The binder covered a surface made largely of β-strands on a tachylectin 2 domain-containing protein from Spongiactinospora gelatinilytica, of which the sequence may represent one domain. Two helices of the 82-residue minibinder lay across this surface, and its last strand paired with a strand near the target's C-terminus. All structures and binding effects were predicted by computation, and none was measured.

Target sequence: MAAMVDGTLVCAYRSTDGFLYSDIYDESTWRGWNYPLKQGERSLTGPGLTAGAREDLNVVWCAYQVENGNWWQSYYQGGSAYHWPGSGGGSTENSHGAKACATYDGRLHLVHRRDDGYYLQRTIAGGIGWEIPAQLMAVSNHTAAPPVLITHDNALHMYYMR

Starting binder, the first parent sequence: GKIKIDIELDGDEVKVKADVNAPPTAVELHIMALIFSIVLKLPKKERTEKAQLLQDEAFKELDKYIEENGIENFEPIVLLKN

Modelled complex:
């Protein structure tokens, strides 16, 4: 996954060791970081990345589900920090990895799929945890394909397979 | 089936033609990868604004393509609008 903040391209991926790693392309080269973006937290999924506001900063948000089922968010706010601050919460026993994220109107939005095919939507503007309660969406998919969230044309869109 | 996504740059415009038998994540990945490959050739200070413009145009064109071709198994919905 990749996202761009302030002209810097940020990439993140899940390695075979279960940790999420990141790298950035700044002027004309990759930094070549070789450290997990969040130590001590293995992910069940590849990272969701999206750029947008967090409070008064432009960041790259990262969302993922850790092994205990909790959903985590971390963010990159620029500079040389390859370890991203972040926090977790808002687990669900019936949701396994499929997710999408985008920013809209000052919030990170995370949509993730339950095993019954219905989507849950979580939000955070800043602070230390997902806003509660998560919102059950009226739509579902039966193929377990992950959705996509994209903010374009001043609106938050979801693309999904029925 | 195989994914066929054609993205053309015509001046500052982006045209999208997709075989939407692909999952939404594959379509997103292809579009965003092309956008980033274009803007990384620009000076750093120009990249983010241009990337957002290309994203707005590409997904607007994708929505138009889905509607014009009657694609029903790959659905765009608006969750929030200001």
């Amino acid at each position: 996954m990749a996202a761009m903040v302030d002209g810097t391209l940020v990439c993140a991926y899940r390695s075979t060791d279960g940790f999420l790693y990141s790298d950035i392309y700044d002027e004309s080269t990759w930094r070549g970081w070789n450290y997990p973006l969040k130590q001590g937290e293995r992910s069940l999924t590849g990272p969701g990345l999206t750029a947008g506001a967090r409070e008064d900063l432009n960041v790259v948000w990262c969302a993922y589900q850790v092994e205990n089922g909790n959903w985590w968010q971390s963010y990159y706010q620029g500079g040389s920090a390859y370890h991203w601050p972040g926090s977790g919460g808002g687990s669900t026993e019936n949701s396994h990895g499929a997710k999408a994220c985008a920013t809209y109107d000052g919030r990170l939005h995370l949509v993730h799929r339950r095993d019954d095919g219905y989507y849950l939507q979580r939000t955070i503007a800043g602070g230390i945890g997902w806003e509660i309660p998560a919102q059950l969406m009226a739509v579902s998919n039966h193929t377990a394909a992950p959705p996509v969230l994209i903010t374009h044309d001043n609106a938050l869109h979801m693309y999904y397979m029925r | 089936g195989k994914i066929k996504i054609d993205i053309e740059l015509d001046g500052d415009e982006v045209k999208v033609k997709a075989d939407v038998n692909a999952p939404p994540t594959a379509v997103e990945l292809h579009i965003m990868a092309l956008i980033f490959s274009i803007v990384l050739k620009l000076p750093k200070k120009e990249r983010t604004e241009k990337a957002q413009l290309l994203q707005d145009e590409a997904f607007k064109e994708l929505d138009k393509y889905i509607e014009e071709n009657g694609i029903e198994n790959f659905e765009p919905i608006v969750l929030l609008k200001n």

## Trial 1: Positions 25 and 76

Changing threonine 25 to methionine and proline 76 to threonine gave a variant predicted to associate more readily, and it became the parent sequence. In the first helix, Met25 kept contact with target Pro146 but lost Val148. In the last strand, Thr76 lay against target Tyr159, as proline had. Nearby, binder Ile66 reached Tyr159, and binder Asn73 and Glu75 engaged target Arg162. Neither change could be credited alone.

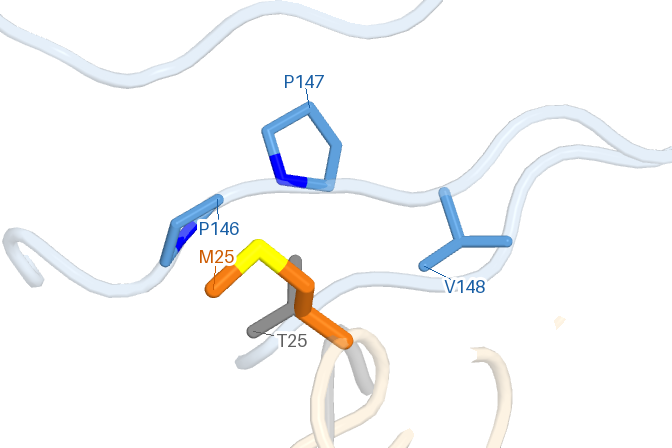
Threonine 25 to methionine beside target Pro146, Pro147 and Val148, with the old side chain gray, the new one orange and target residues blue. In every panel, a dashed line is a polar contact in that particular model; some don't hold up in repeat predictions, and the text doesn't count them.

## Trial 2: Position 24

With proline 24 changed to tryptophan, predicted recognition of the target deteriorated. The indole kept proline's contacts with target Val148 and Tyr159 to Met161 and added a hydrogen bond to the Tyr160 backbone. However, the distant salt bridge from binder Lys44 to target Glu27 disappeared, so the bulkier ring may have shifted the binder.

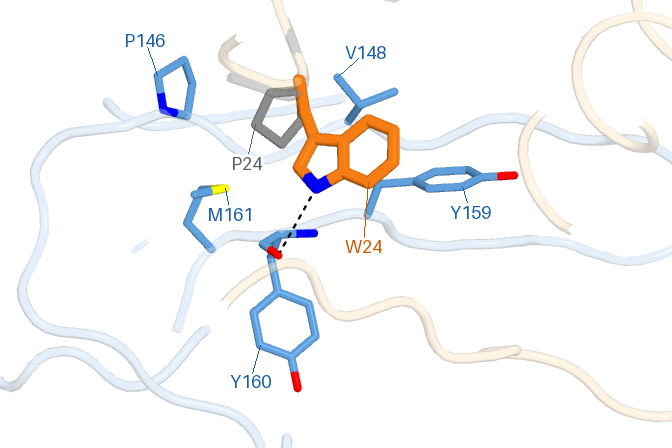
Proline 24 to tryptophan among target Val148, Tyr159, Tyr160 and Met161.

## Trial 3: Positions 62 and 75

The variant changing leucine 62 to tryptophan and glutamate 75 to threonine was expected to bind less avidly than the parent sequence. In the second helix, Trp62 rested on target Tyr159, which leucine had only grazed. Thr75 preserved strand pairing with target Tyr160 but lost the salt bridge to Arg162, a plausible cost that was not isolated.

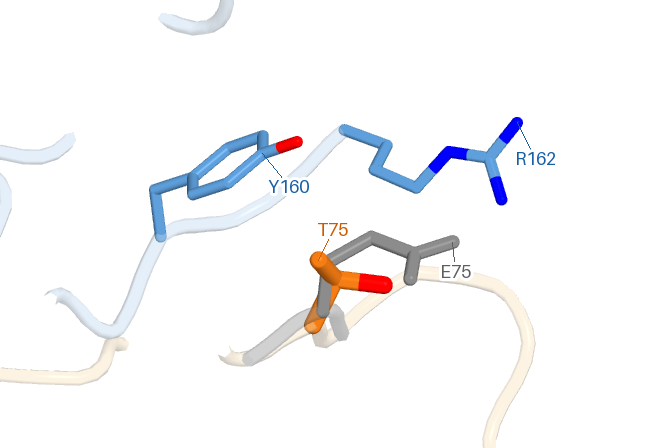
Glutamate 75 to threonine beside target Tyr160 and Arg162.

## Trial 4: Position 40

With leucine 40 changed to asparagine, the modelled complex seemed more loosely bound. From the first helix, leucine had contacted target Leu9 and Tyr25, whereas asparagine reached only Tyr25. A polar amide probably suited this hydrophobic patch poorly.

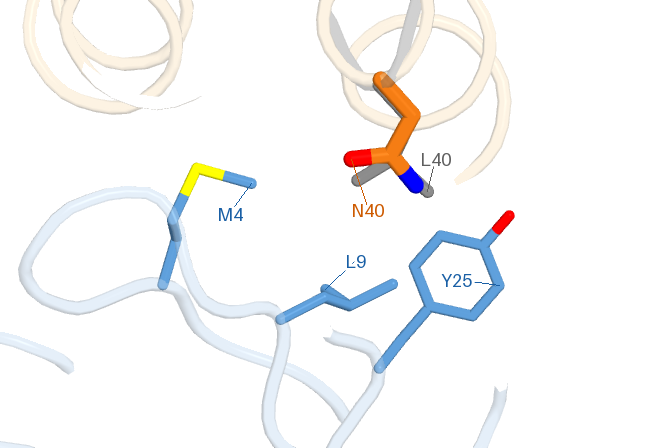
Leucine 40 to asparagine near target Met4, Leu9 and Tyr25.

## Trial 5: Positions 80 and 81

Once leucine 80 was changed to isoleucine and lysine 81 to phenylalanine, predicted affinity was lower. Ile80 retained target Tyr104 and the backbone bond to Leu156 but lost His109. Lysine had lain against target Ala155, whereas phenylalanine merely brushed it and its neighbours, so the ring apparently found little to bury against.

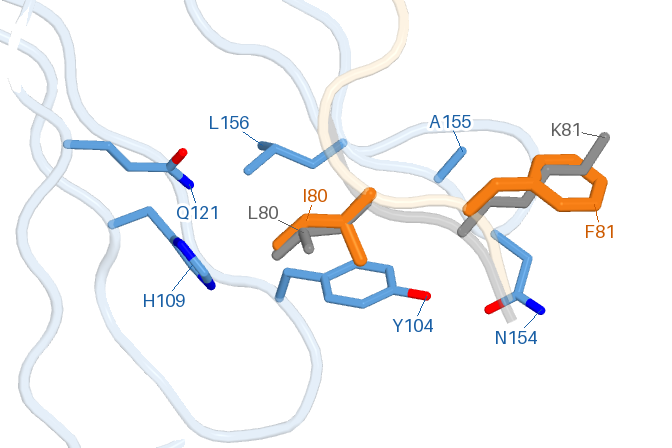
Leucine 80 to isoleucine and lysine 81 to phenylalanine near target Tyr104, His109, Ala155 and Leu156.

## Trial 6: Position 63

Changing aspartate 63 to asparagine produced a variant computed to associate less readily. In the second helix, aspartate had hydrogen-bonded to target His152 and Tyr159, and asparagine kept only the bond to Tyr159. The charged carboxylate was probably better able to accept both.

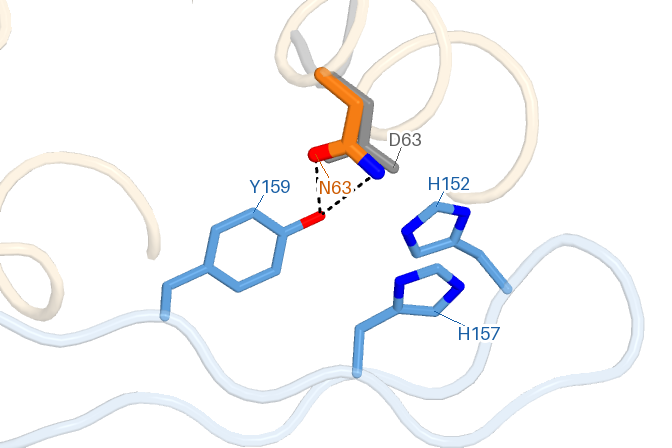
Aspartate 63 to asparagine beside target His152, His157 and Tyr159.

## Trial 7: Position 18

When alanine 18 was changed to isoleucine, predicted recognition improved, and the variant became the parent sequence. Neither side chain, in the binder's second strand, touched the target steadily, and binder Leu80 lost contact with target His109. The contacts did not explain the gain, although isoleucine favors β-strands and may have steadied the fold.

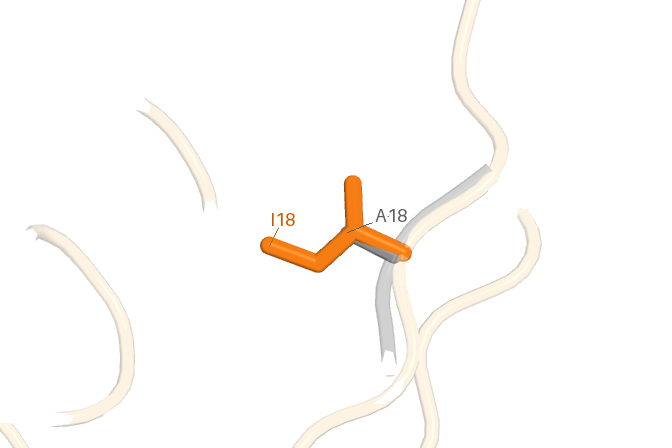
Alanine 18 to isoleucine, with no target residue close enough to be drawn.

## Trial 8: Position 76

The variant returning threonine 76 to proline was predicted to bind about as well as the parent sequence, which was retained. Both residues lay against target Tyr159, suggesting that this contact did not need threonine's hydroxyl.

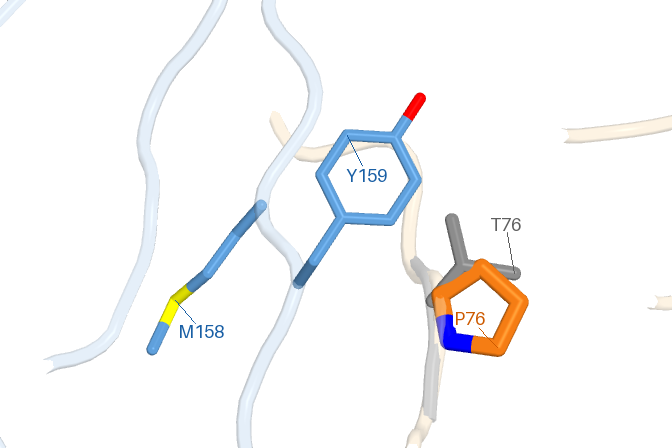
Threonine 76 to proline beside target Met158 and Tyr159.

## Trial 9: Positions 25 and 76

With methionine 25 returned to threonine and threonine 76 to proline, the modelled complex seemed about as tightly bound, and the parent sequence stood. Thr25 regained target Val148, while Pro76 kept Tyr159. With Ile18 present in the binder, the pair adopted in trial 1 thus offered no clear advantage.

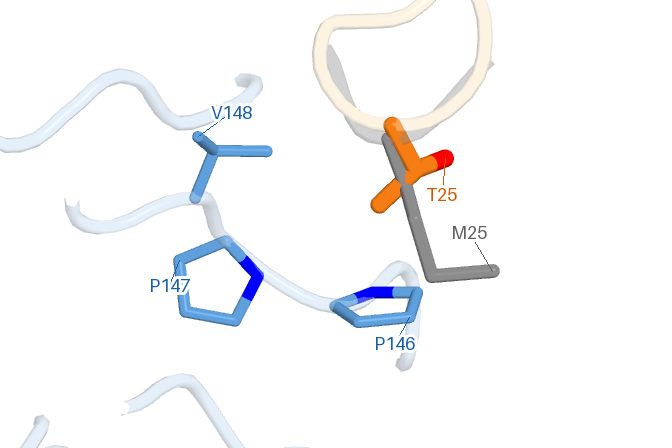
Methionine 25 to threonine beside target Pro146, Pro147 and Val148.

## Trial 10: Positions 59 and 62

Once phenylalanine 59 was changed to aspartate and leucine 62 to tyrosine, predicted affinity was far lower. Phenylalanine had extended from the second helix onto target Ile150, His152 and Tyr159, while leucine had scarcely reached Tyr159. The variant could not be placed reliably, leaving its contacts unknown. Burying a charge in place of the ring would probably be costly, but Tyr62 may have contributed.

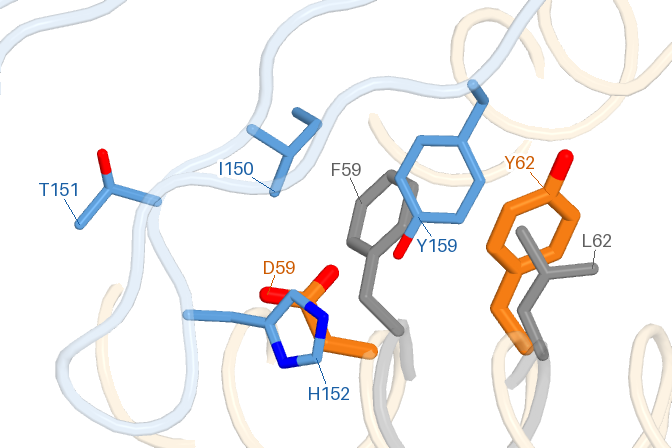
Phenylalanine 59 to aspartate and leucine 62 to tyrosine, laid onto the parent's pose near target Ile150, His152 and Tyr159.

## Trial 11: Position 80

Changing leucine 80 to isoleucine gave a variant predicted to associate about as readily, and it was not adopted. Both isomers contacted target Tyr104 and Leu156 and preserved strand pairing. This pointed to binder Phe81 as the liability in trial 5, although the parent sequence had since changed and already lacked the contact with target His109.

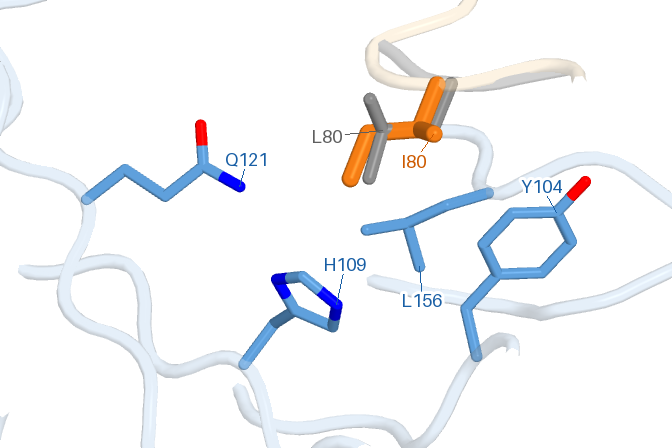
Leucine 80 to isoleucine among target Tyr104, His109, Gln121 and Leu156.

## Trial 12: Position 74

With phenylalanine 74 changed to threonine, predicted recognition continued essentially unaltered, and the parent sequence was kept. Threonine gave up the ring's contact with target Tyr159 and only skimmed Tyr160 and Met161. That aromatic contact therefore appeared dispensable.

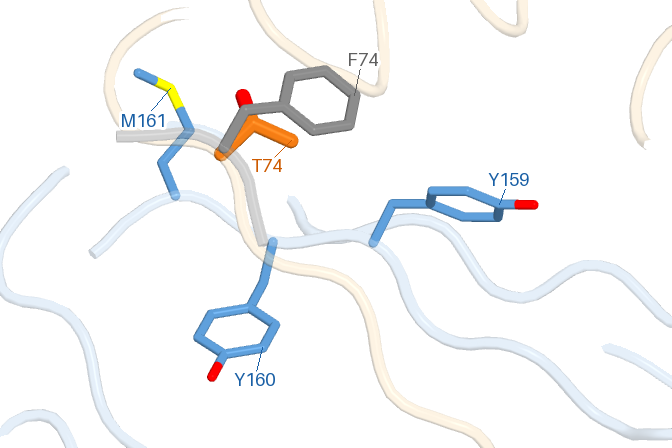
Phenylalanine 74 to threonine near target Tyr159, Tyr160 and Met161.

## Trial 13: Positions 59 and 81

The variant changing phenylalanine 59 to lysine and lysine 81 to proline was expected to bind far less avidly. Lys59 still reached target Ile150 and His152 but not Tyr159, and Pro81 hardly met target Ala155. Binder Gln55 and Asn82 lost hydrogen bonds to target Thr151 and Tyr104, respectively. Either a partly buried charge or a proline-distorted strand end could have been responsible.

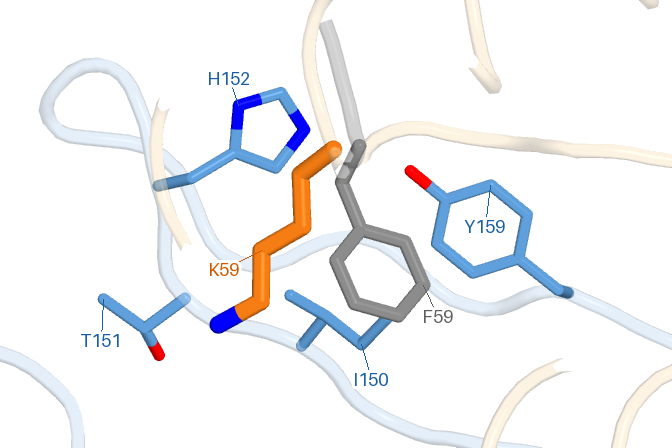
Phenylalanine 59 to lysine among target Ile150, Thr151, His152 and Tyr159.

## Trial 14: Position 63

With aspartate 63 changed to tyrosine, the modelled complex seemed more loosely bound. The ring settled against target His157 and forfeited the hydrogen bonds to His152 and Tyr159. Together with trial 6, this suggested a need for a compact acceptor serving both partners.

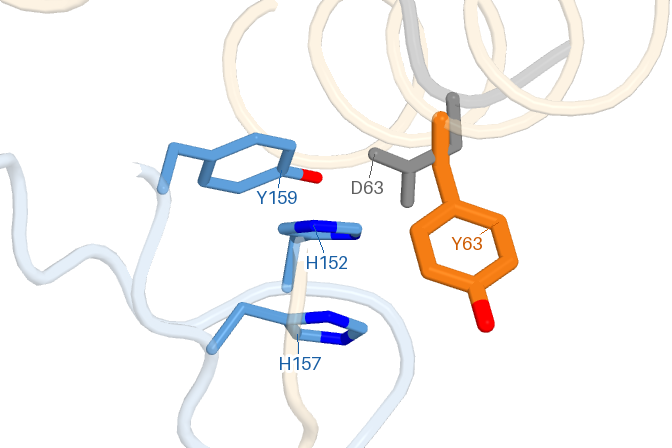
Aspartate 63 to tyrosine beside target His152, His157 and Tyr159.

## Trial 15: Position 59

Once phenylalanine 59 was changed to tyrosine, predicted affinity was about the same, and the parent sequence remained. Tyrosine preserved the contacts with target Ile150, His152 and Tyr159, so the site apparently accommodated a hydroxyl on the ring without rewarding it.

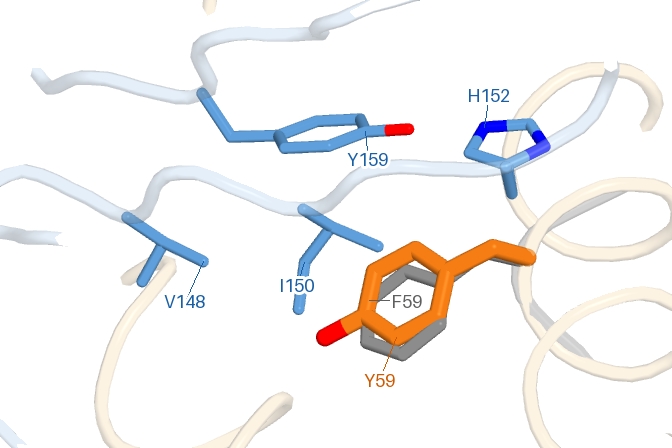
Phenylalanine 59 to tyrosine among target Val148, Ile150, His152 and Tyr159.

## Trial 16: Positions 36 and 79

Changing phenylalanine 36 to tryptophan and leucine 79 to histidine yielded a variant computed to associate less readily. In the first helix, Trp36 covered the same target residues as before, Ala2 to Met4 and Leu9. His79 kept target Met137 and Leu156 and hydrogen-bonded to Gln121, but lost Met158. Polarity in this hydrophobic groove may have been costly, though crowding by tryptophan was not excluded.

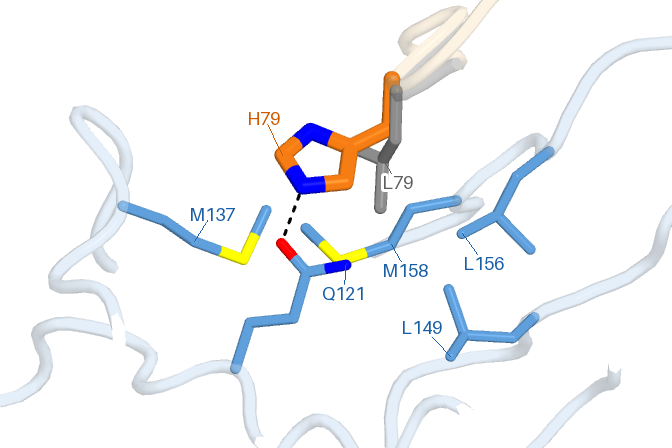
Leucine 79 to histidine among target Gln121, Met137, Leu156 and Met158.

## Trial 17: Positions 59 and 75

When phenylalanine 59 was changed to leucine and glutamate 75 to glutamine, predicted recognition deteriorated. Leu59 kept target Ile150 and His152 but fell short of Tyr159, while neutral Gln75 still touched target Arg162 without the salt bridge. Both losses echoed earlier trials, and their effects could not be separated.

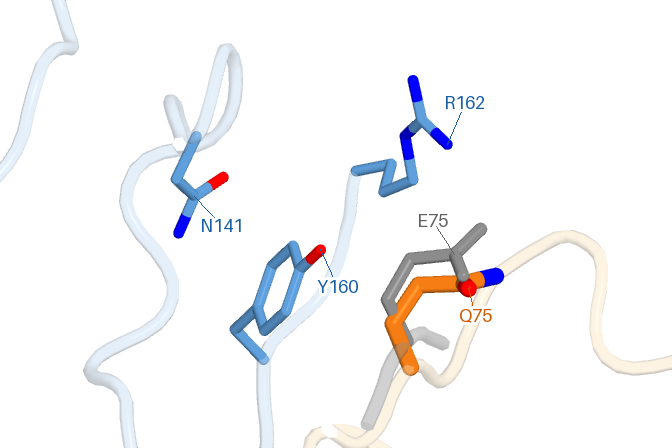
Glutamate 75 to glutamine near target Asn141, Tyr160 and Arg162.

## The resulting design

The best design was the parent sequence from trial 7, carrying Ile18, Met25 and Thr76. Its interface was modelled confidently, and it was predicted to bind far better than the starting binder.

Final sequence: GKIKIDIELDGDEVKVKIDVNAPPMAVELHIMALIFSIVLKLPKKERTEKAQLLQDEAFKELDKYIEENGIENFETIVLLKN

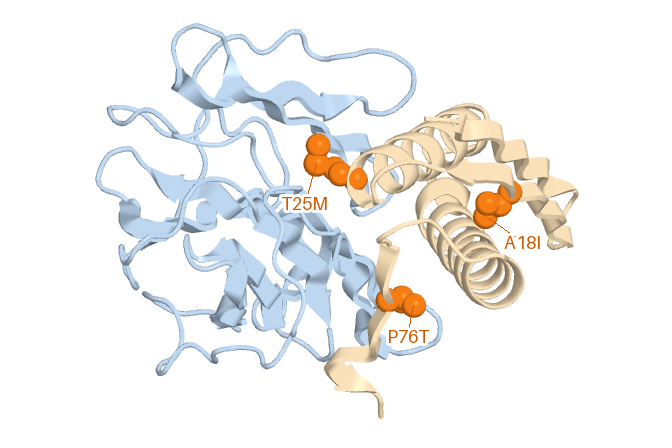
The final complex, with the target pale blue, the binder pale orange and side chains differing from the start as orange spheres.

The predictions favored an aromatic ring at binder position 59, against target Ile150, His152 and Tyr159, and aspartate at 63, bridging His152 and Tyr159. They also favored leucine at 40 over the target's N-terminal hydrophobic patch, proline over tryptophan at 24, and isoleucine at 18, away from the interface. Along the binder strand paired with target Leu156, Met158 and Tyr160, they supported glutamate at 75 for Arg162, leucine at 79 and lysine at 81, although these preferences, like the need for a ring at 59, rested on paired changes. Binder positions 25, 74, 76 and 80 tolerated the alternatives tried. Overall, the predictions argued against placing charged or polar groups on hydrophobic patches, removing either interfacial carboxylate at 63 or 75, and adding bulk merely to gain contacts.